User: The target is a bacterial BtpA/SgcQ family protein.

Target sequence: MLAQRAVREARLLRDSGFDAIIVENMHDRPYIHGRQPPQTVAAMTRVAEEVATAIEIPLGVQVLSGGEREAIAIAQAVEAQFIRCENFVYAHVADEGLLAEAVAGSLLRYRREIGATDVRIMCDIRKKHASHAITGDLTIEDCAHTAEFCGADGLIVTGNFTGDATDPGDVERVSAAVGVPTWVGSGVEPSQLGTLFGHADALIVGSWIKEGGLWSNAPDPARCAEIVAEAERVRR

Starting nanobody, numbered sequentially along the chain: EVKLVESGGGLVQPGGSLRLSCAASGSGVRFNQLGWYRQTPGKQRDLVADINKYGDTYYGDSVKGRFTISRDNTKNTVYLQMNSLKPEDTAVYYCYGLSDSPQIYWGQGTQVTVSS

This is the structural model for those sequences.
Amino acid sequence: MLAQRAVREARLLRDSGFDAIIVENMHDRPYIHGRQPPQTVAAMTRVAEEVATAIEIPLGVQVLSGGEREAIAIAQAVEAQFIRCENFVYAHVADEGLLAEAVAGSLLRYRREIGATDVRIMCDIRKKHASHAITGDLTIEDCAHTAEFCGADGLIVTGNFTGDATDPGDVERVSAAVGVPTWVGSGVEPSQLGTLFGHADALIVGSWIKEGGLWSNAPDPARCAEIVAEAERVRR
Amino acid sequence: EVKLVESGGGLVQPGGSLRLSCAASGSGVRFNQLGWYRQTPGKQRDLVADINKYGDTYYGDSVKGRFTISRDNTKNTVYLQMNSLKPEDTAVYYCYGLSDSPQIYWGQGTQVTVSS
Repeated sequence: MLAQRAVREARLLRDSGFDAIIVENMHDRPYIHGRQPPQTVAAMTRVAEEVATAIEIPLGVQVLSGGEREAIAIAQAVEAQFIRCENFVYAHVADEGLLAEAVAGSLLRYRREIGATDVRIMCDIRKKHASHAITGDLTIEDCAHTAEFCGADGLIVTGNFTGDATDPGDVERVSAAVGVPTWVGSGVEPSQLGTLFGHADALIVGSWIKEGGLWSNAPDPARCAEIVAEAERVRR
Repeated sequence: EVKLVESGGGLVQPGGSLRLSCAASGSGVRFNQLGWYRQTPGKQRDLVADINKYGDTYYGDSVKGRFTISRDNTKNTVYLQMNSLKPEDTAVYYCYGLSDSPQIYWGQGTQVTVSS
């Protein structure tokens, strides 16, 4: 049942014209930070495998919160292409509490250890749902440089909360500061695509394509069609 | 101009069968997905079944095993064979299509009533 629904949603996104799919455990709220339970890993691996078998477009995995090791293990097992990592560099205060330990060093060693070198690590900088006052003396460019220096395969710029618009100026600054791809990770709507694609290499669409624009709802086929049609118009 | 036109609705006894059809009128549109939603008064539309151009199907839990979706790509037509009908299946059934452009099209709905 869960895997069948995920496969249908992935096929809807692929059939609407999306370029890639991310599978995540969004419905596990409230999240525990750190080591994820074996049943979470098992359930997500099963779902990700069914999706990977059903679609030919790139697949990403995200395990919330702080489940980056689990995400890489899942991605390797199902031959997914990337993970989303929210805690790559610098400490911050998230809604889960103090996240004192950035994972770049340990995560990259783990990827090598399990032979998952084809799995790309796409890293949020200044992740949403968090205060970044501890690094308030750093610019977004500084954070981007550090993430690239530490080995990120790409960077993700977001707003402050799920669904919040991403500042196009932040996207421009990050894109100009690094050589790795820059993605936008929140608040993407059709009206913004022309501005965002000026500097971003990819846009992650989550809340806007859901029924009523609510992140907890199922994907709305009409919204999926609308944003892809606009993206195609803008990118030509 | 593309329109989706449903047919085949009606009144049927519990345990009976109906076959819904939905044809695209107007030419030139290719559909990546075709399918059916249903709605009872005061409730949200529920996905009943869909089928993509590759033949991959999906069925809602309440209809799995009883309903069969199929499509004829040469006629841009989707069919829903409904067997073992129950009073709970009573609803307005809406056809929908996702084109390759992409764009969503909806039919006007056809009433299915399962009653003794």

Expert: All structures and binding outcomes here are model predictions, so experiments could tell a different story.

User: What does D56K, in the binder's CDR2, do?

Expert: This candidate is predicted to bind far worse. In the starting design, D56 lies against the target's R11 and forms a salt bridge with it. Lysine puts a positive charge beside that arginine, probably turning attraction into repulsion, and the model finds no reliable way to dock the variant. The starting design remains the parent sequence.

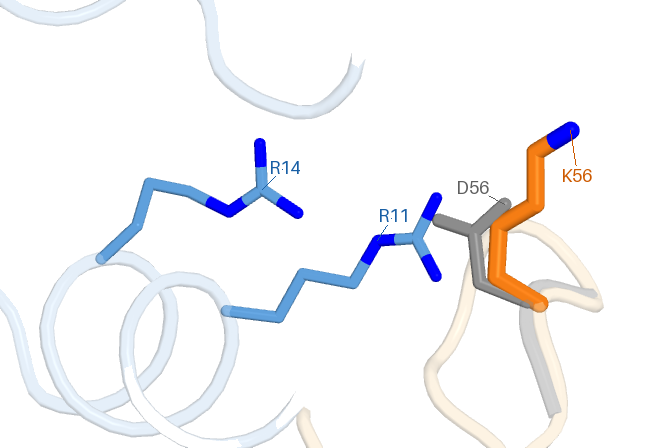
D56K laid onto the earlier design's pose near target R11 and R14, with the old side chain in gray, the new one in orange and target residues in blue. These views use one predicted model apiece and draw its polar contacts as dashes; only those that persist from model to model count as bonds in the text.

User: What about V29L+L98I, in CDR1 and CDR3?

Expert: The pair is predicted to bind better and becomes the parent sequence. Binder position 29 has no lasting contact with the target as either valine or leucine. L98 rests on the target's D15 and S16, whereas I98 only grazes those two, L12 and P221.

The binder also shifts. Its framework Y37 now hydrogen bonds to target D220 and to the backbone of A222, and packs against A222. Meanwhile binder N32 and Q33 lose their hydrogen bonds to D15, and Q33 stops packing there. Isoleucine branches closer to the backbone than leucine and may favor this new seating, but the substitutions come together, so neither can take the credit alone.

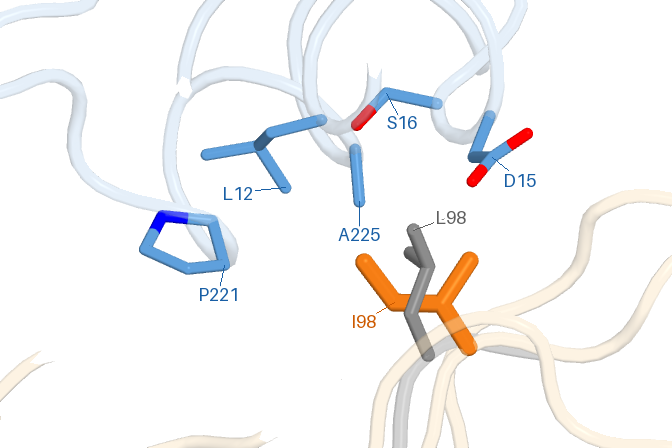
L98I with target L12, D15, S16, P221 and A225.

User: How does Y58N in CDR2 compare with that parent sequence?

Expert: Predicted binding is far worse. Binder Y58 packs against the target's R8 and A218 and hydrogen bonds to E211. Asparagine can form hydrogen bonds too, but it is much shorter and has no ring, so it probably cannot span these partners. No dependable complex emerges, and Y58 stays.

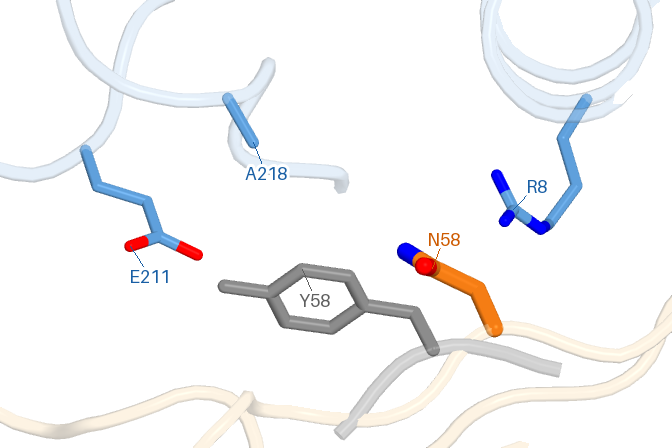
Y58N with target R8, E211 and A218.

User: And Y54R, in the same loop?

Expert: It is also predicted to bind far worse, so it is dropped. The binder's Y54 lies against target R11 and hydrogen bonds to R14. An arginine here would face two arginines, making charge repulsion a likely cause, though the variant's placement is too uncertain to show it.

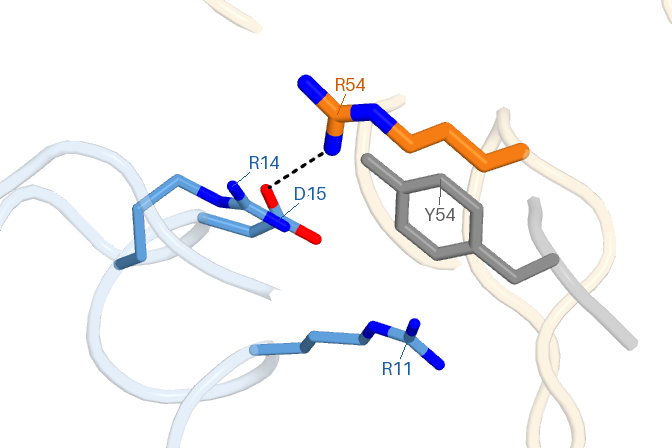
Y54R with target R11, R14 and D15.

User: What happens with I98K in CDR3?

Expert: The candidate is predicted to bind worse. Binder I98 sits lightly against target L12, D15, S16 and P221. With lysine, the nanobody docks differently: K98 hydrogen bonds to the backbone of target A52 and I55 and packs against target E56. A long, charged side chain may be a poor fit for the partly nonpolar original spot. The parent sequence keeps I98.

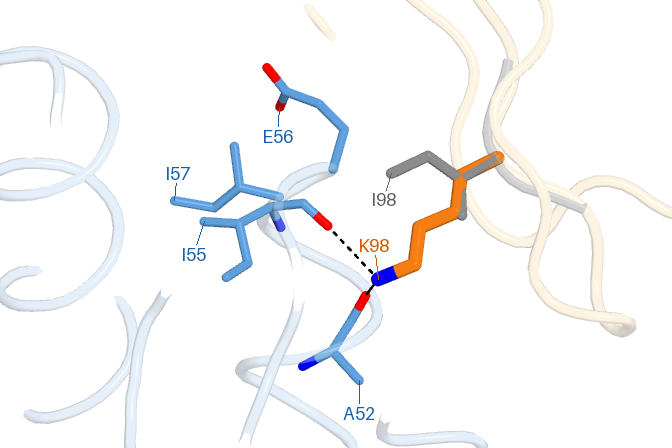
I98K, with the old binder laid onto the new pose, beside target A52, I55, E56 and I57.

User: How does N52I+Y96N, in CDR2 and CDR3, fare?

Expert: Together they are predicted to bind far worse, and neither is kept. Binder N52 only brushes the target's R11, while Y96 packs against P221. The variant has no trustworthy docked structure. Losing an aromatic ring against proline could be costly, as could placing a nonpolar isoleucine near arginine, but this candidate cannot separate the two effects.

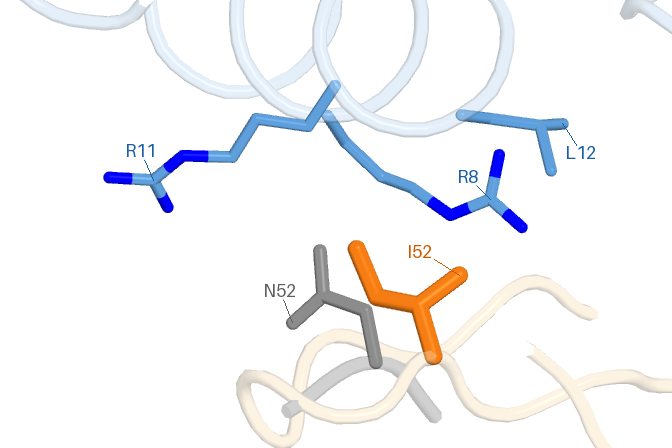
N52I with target R8, R11 and L12.

User: Q33N shortens a CDR1 side chain by one carbon. Does that matter?

Expert: Yes, predicted binding is far worse. The binder's Q33 packs against target L12. Asparagine keeps the amide but may be too short to maintain that contact, and the model cannot settle on a binding mode. One lost contact does not fully explain so large a drop. Q33 stays.

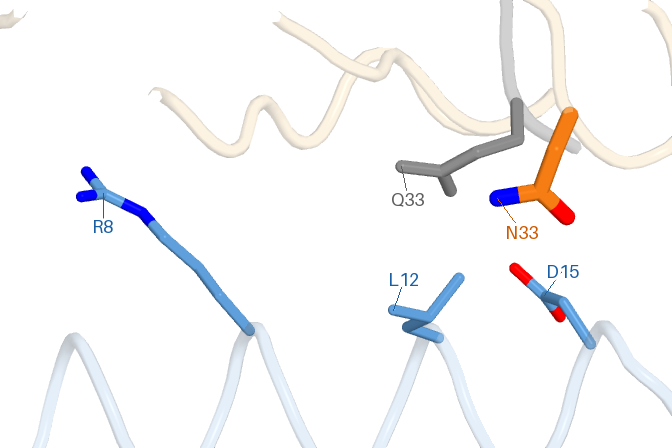
Q33N with target R8, L12 and D15.

User: Back in CDR2, what does Y58P do?

Expert: It is predicted to bind worse, so the parent sequence stands. Proline still packs against target R8, but it loses the tyrosine's contact with A218 and its hydrogen bond to E211. A salt bridge appears elsewhere, between binder R45 and target E226, apparently without making up the loss. The contacts do not settle why proline costs less than asparagine.

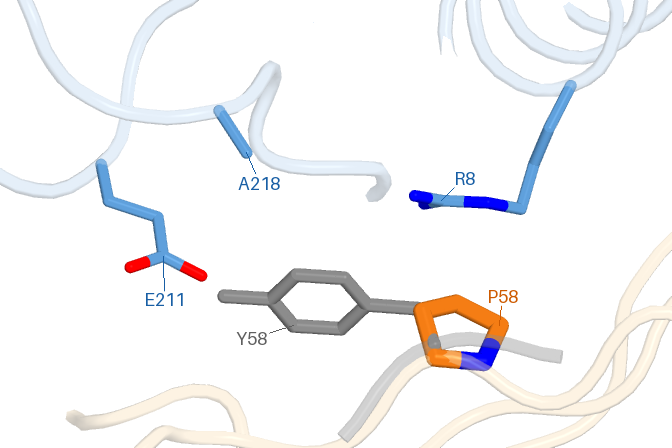
Y58P with target R8, E211 and A218.

User: What about D56E, which keeps the negative charge?

Expert: The prediction is for worse binding, though the drop is smaller than with lysine. Binder E56 retains the salt bridge to target R11 but lacks the packing against R8 that D56 has in the parent sequence. This suggests that length matters along with charge, and that the shorter aspartate fits these two arginines more closely. D56 is retained.

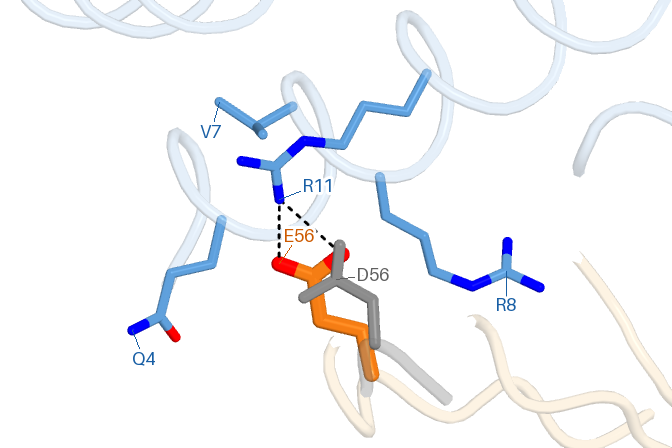
D56E with target Q4, V7, R8 and R11.

User: How does N32Y in CDR1 do?

Expert: This one is predicted to bind better, and it becomes the parent sequence. Both asparagine and tyrosine at binder position 32 pack against the target's D15, and with tyrosine the neighboring Q33 regains its hydrogen bond to D15. The broader ring may cover the aspartate more fully or help position Q33, so part of the benefit could be indirect.

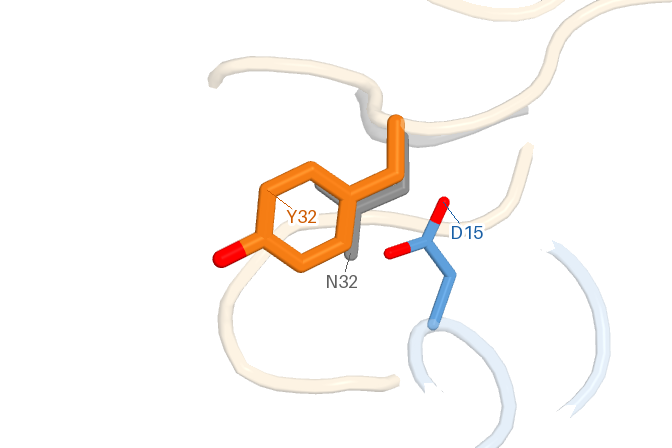
N32Y with target D15.

User: Y58F removes only a hydroxyl from CDR2. What is the result?

Expert: Binding is predicted to be far worse, and Y58 stays. Phenylalanine keeps the ring that lies against target R8 and A218, but its side chain cannot hydrogen bond to E211. No convincing complex is found. Asparagine, proline and phenylalanine all fall short here, which suggests that the position needs a hydroxyl held out at the end of a ring.

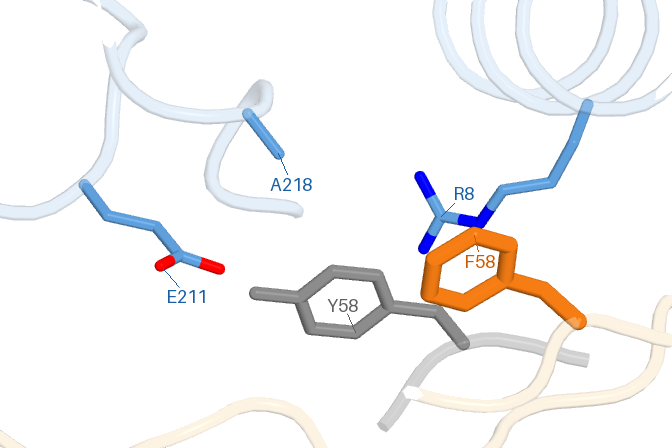
Y58F with target R8, E211 and A218.

User: And D50S, also in CDR2?

Expert: The candidate is predicted to bind far worse and is set aside. Binder D50 forms a salt bridge with the target's R8. Serine is shorter and neutral, so it cannot balance the arginine's charge. The model no longer places the binder reliably, consistent with this ion pair being an anchor.

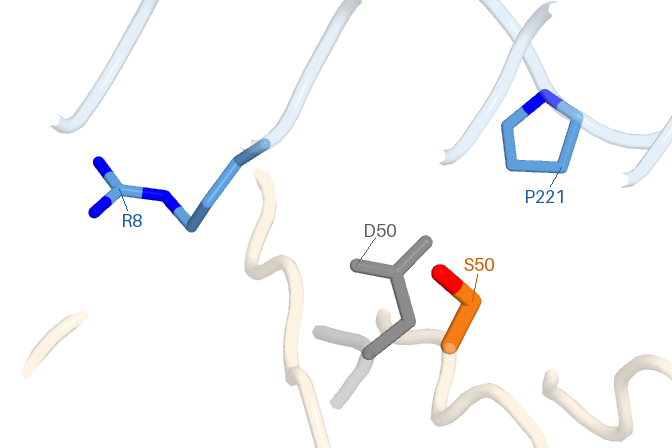
D50S with target R8 and P221.

User: What does T57A do in that loop?

Expert: Far worse binding is predicted, so T57 stays. This binder threonine makes only glancing contact with target R8, yet the alanine variant has no well-defined docking position. The contacts do not explain this. Threonine's branched side chain may support the local backbone shape that positions D56 and Y58 on either side.

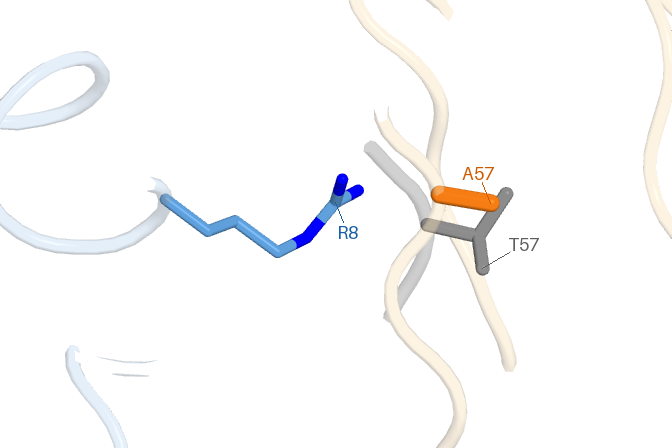
T57A with target R8.

User: How about Y96G, at the base of CDR3?

Expert: It is predicted to bind far worse and is not carried forward. Binder Y96 packs against the target's P221, and aromatic rings often pair well with proline. Glycine removes that surface and may loosen the backbone, and the resulting complex is too uncertain to interpret. Since Y96 changes alone here, its loss may also account for the N52I+Y96N result, leaving the effect of N52I unknown.

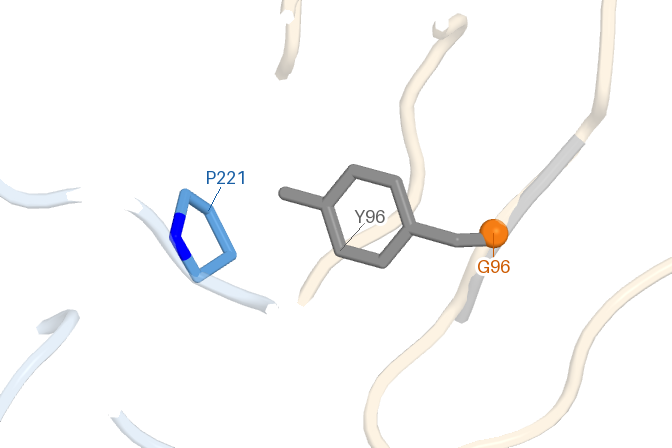
Y96G laid onto the earlier design's pose, beside target P221.

User: What happens with Y54E in CDR2?

Expert: The candidate is predicted to bind better and becomes the parent sequence. Binder Y54 packs against target R11; glutamate keeps that packing and adds salt bridges to both R11 and R14. Two like-charge pairs also appear, binder E54 near target D15 and binder K53 near target R14, but the new attractions seem to outweigh them. Set beside Y54R, this points to a preference for negative charge here.

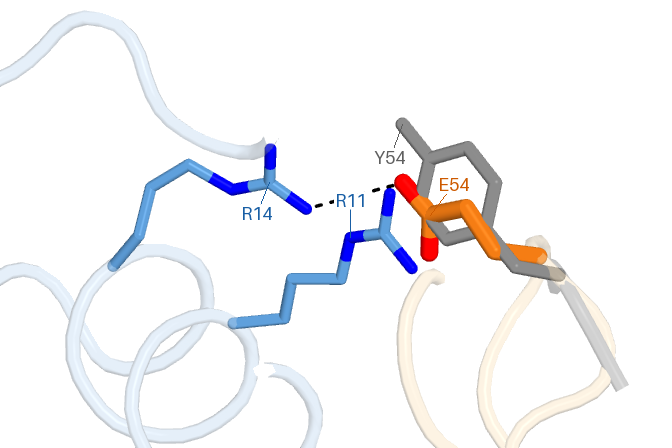
Y54E with target R11 and R14.

User: Which design comes out best overall?

Expert: The one carrying V29L+N32Y+Y54E+L98I. It is predicted to bind far better than the starting design, and the model is confident in its interface.

Final sequence: EVKLVESGGGLVQPGGSLRLSCAASGSGLRFYQLGWYRQTPGKQRDLVADINKEGDTYYGDSVKGRFTISRDNTKNTVYLQMNSLKPEDTAVYYCYGISDSPQIYWGQGTQVTVSS

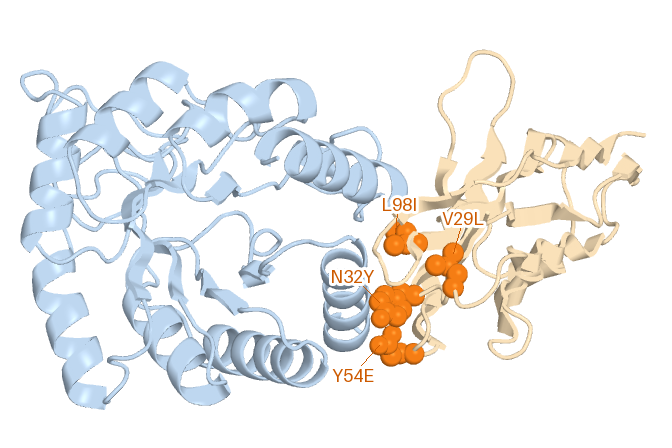
The whole final complex, with the target in pale blue, the binder in pale orange and the side chains that differ from the start as orange spheres.

User: So what does this target want from a binder?

Expert: The predictions favor acidic side chains facing the target's helical arginines R8, R11 and R14. Binder D50 pairs with R8, D56 with R11, and E54 with both R11 and R14. Position 56 does best with the short aspartate. Beside them, binder Y58 covers target R8 and A218 and hydrogen bonds to E211, apparently needing both its ring and its hydroxyl.

Further along that helix, the target's L12 and D15 are best met by a full-length glutamine at binder position 33 and a tyrosine at 32. The second patch, target D220 to A225, takes aromatic and nonpolar side chains: binder Y96 and L47 against P221, and Y37, I104 and W106 against A222, with Y37 adding hydrogen bonds. Of those five, only position 96 is probed by substitution.

The predictions argue against positive charge at binder positions 54, 56 and 98, against replacing D50 with a small neutral residue, and against trimming Q33, T57, Y58 or Y96, even when the substitution looks conservative or the contact looks light.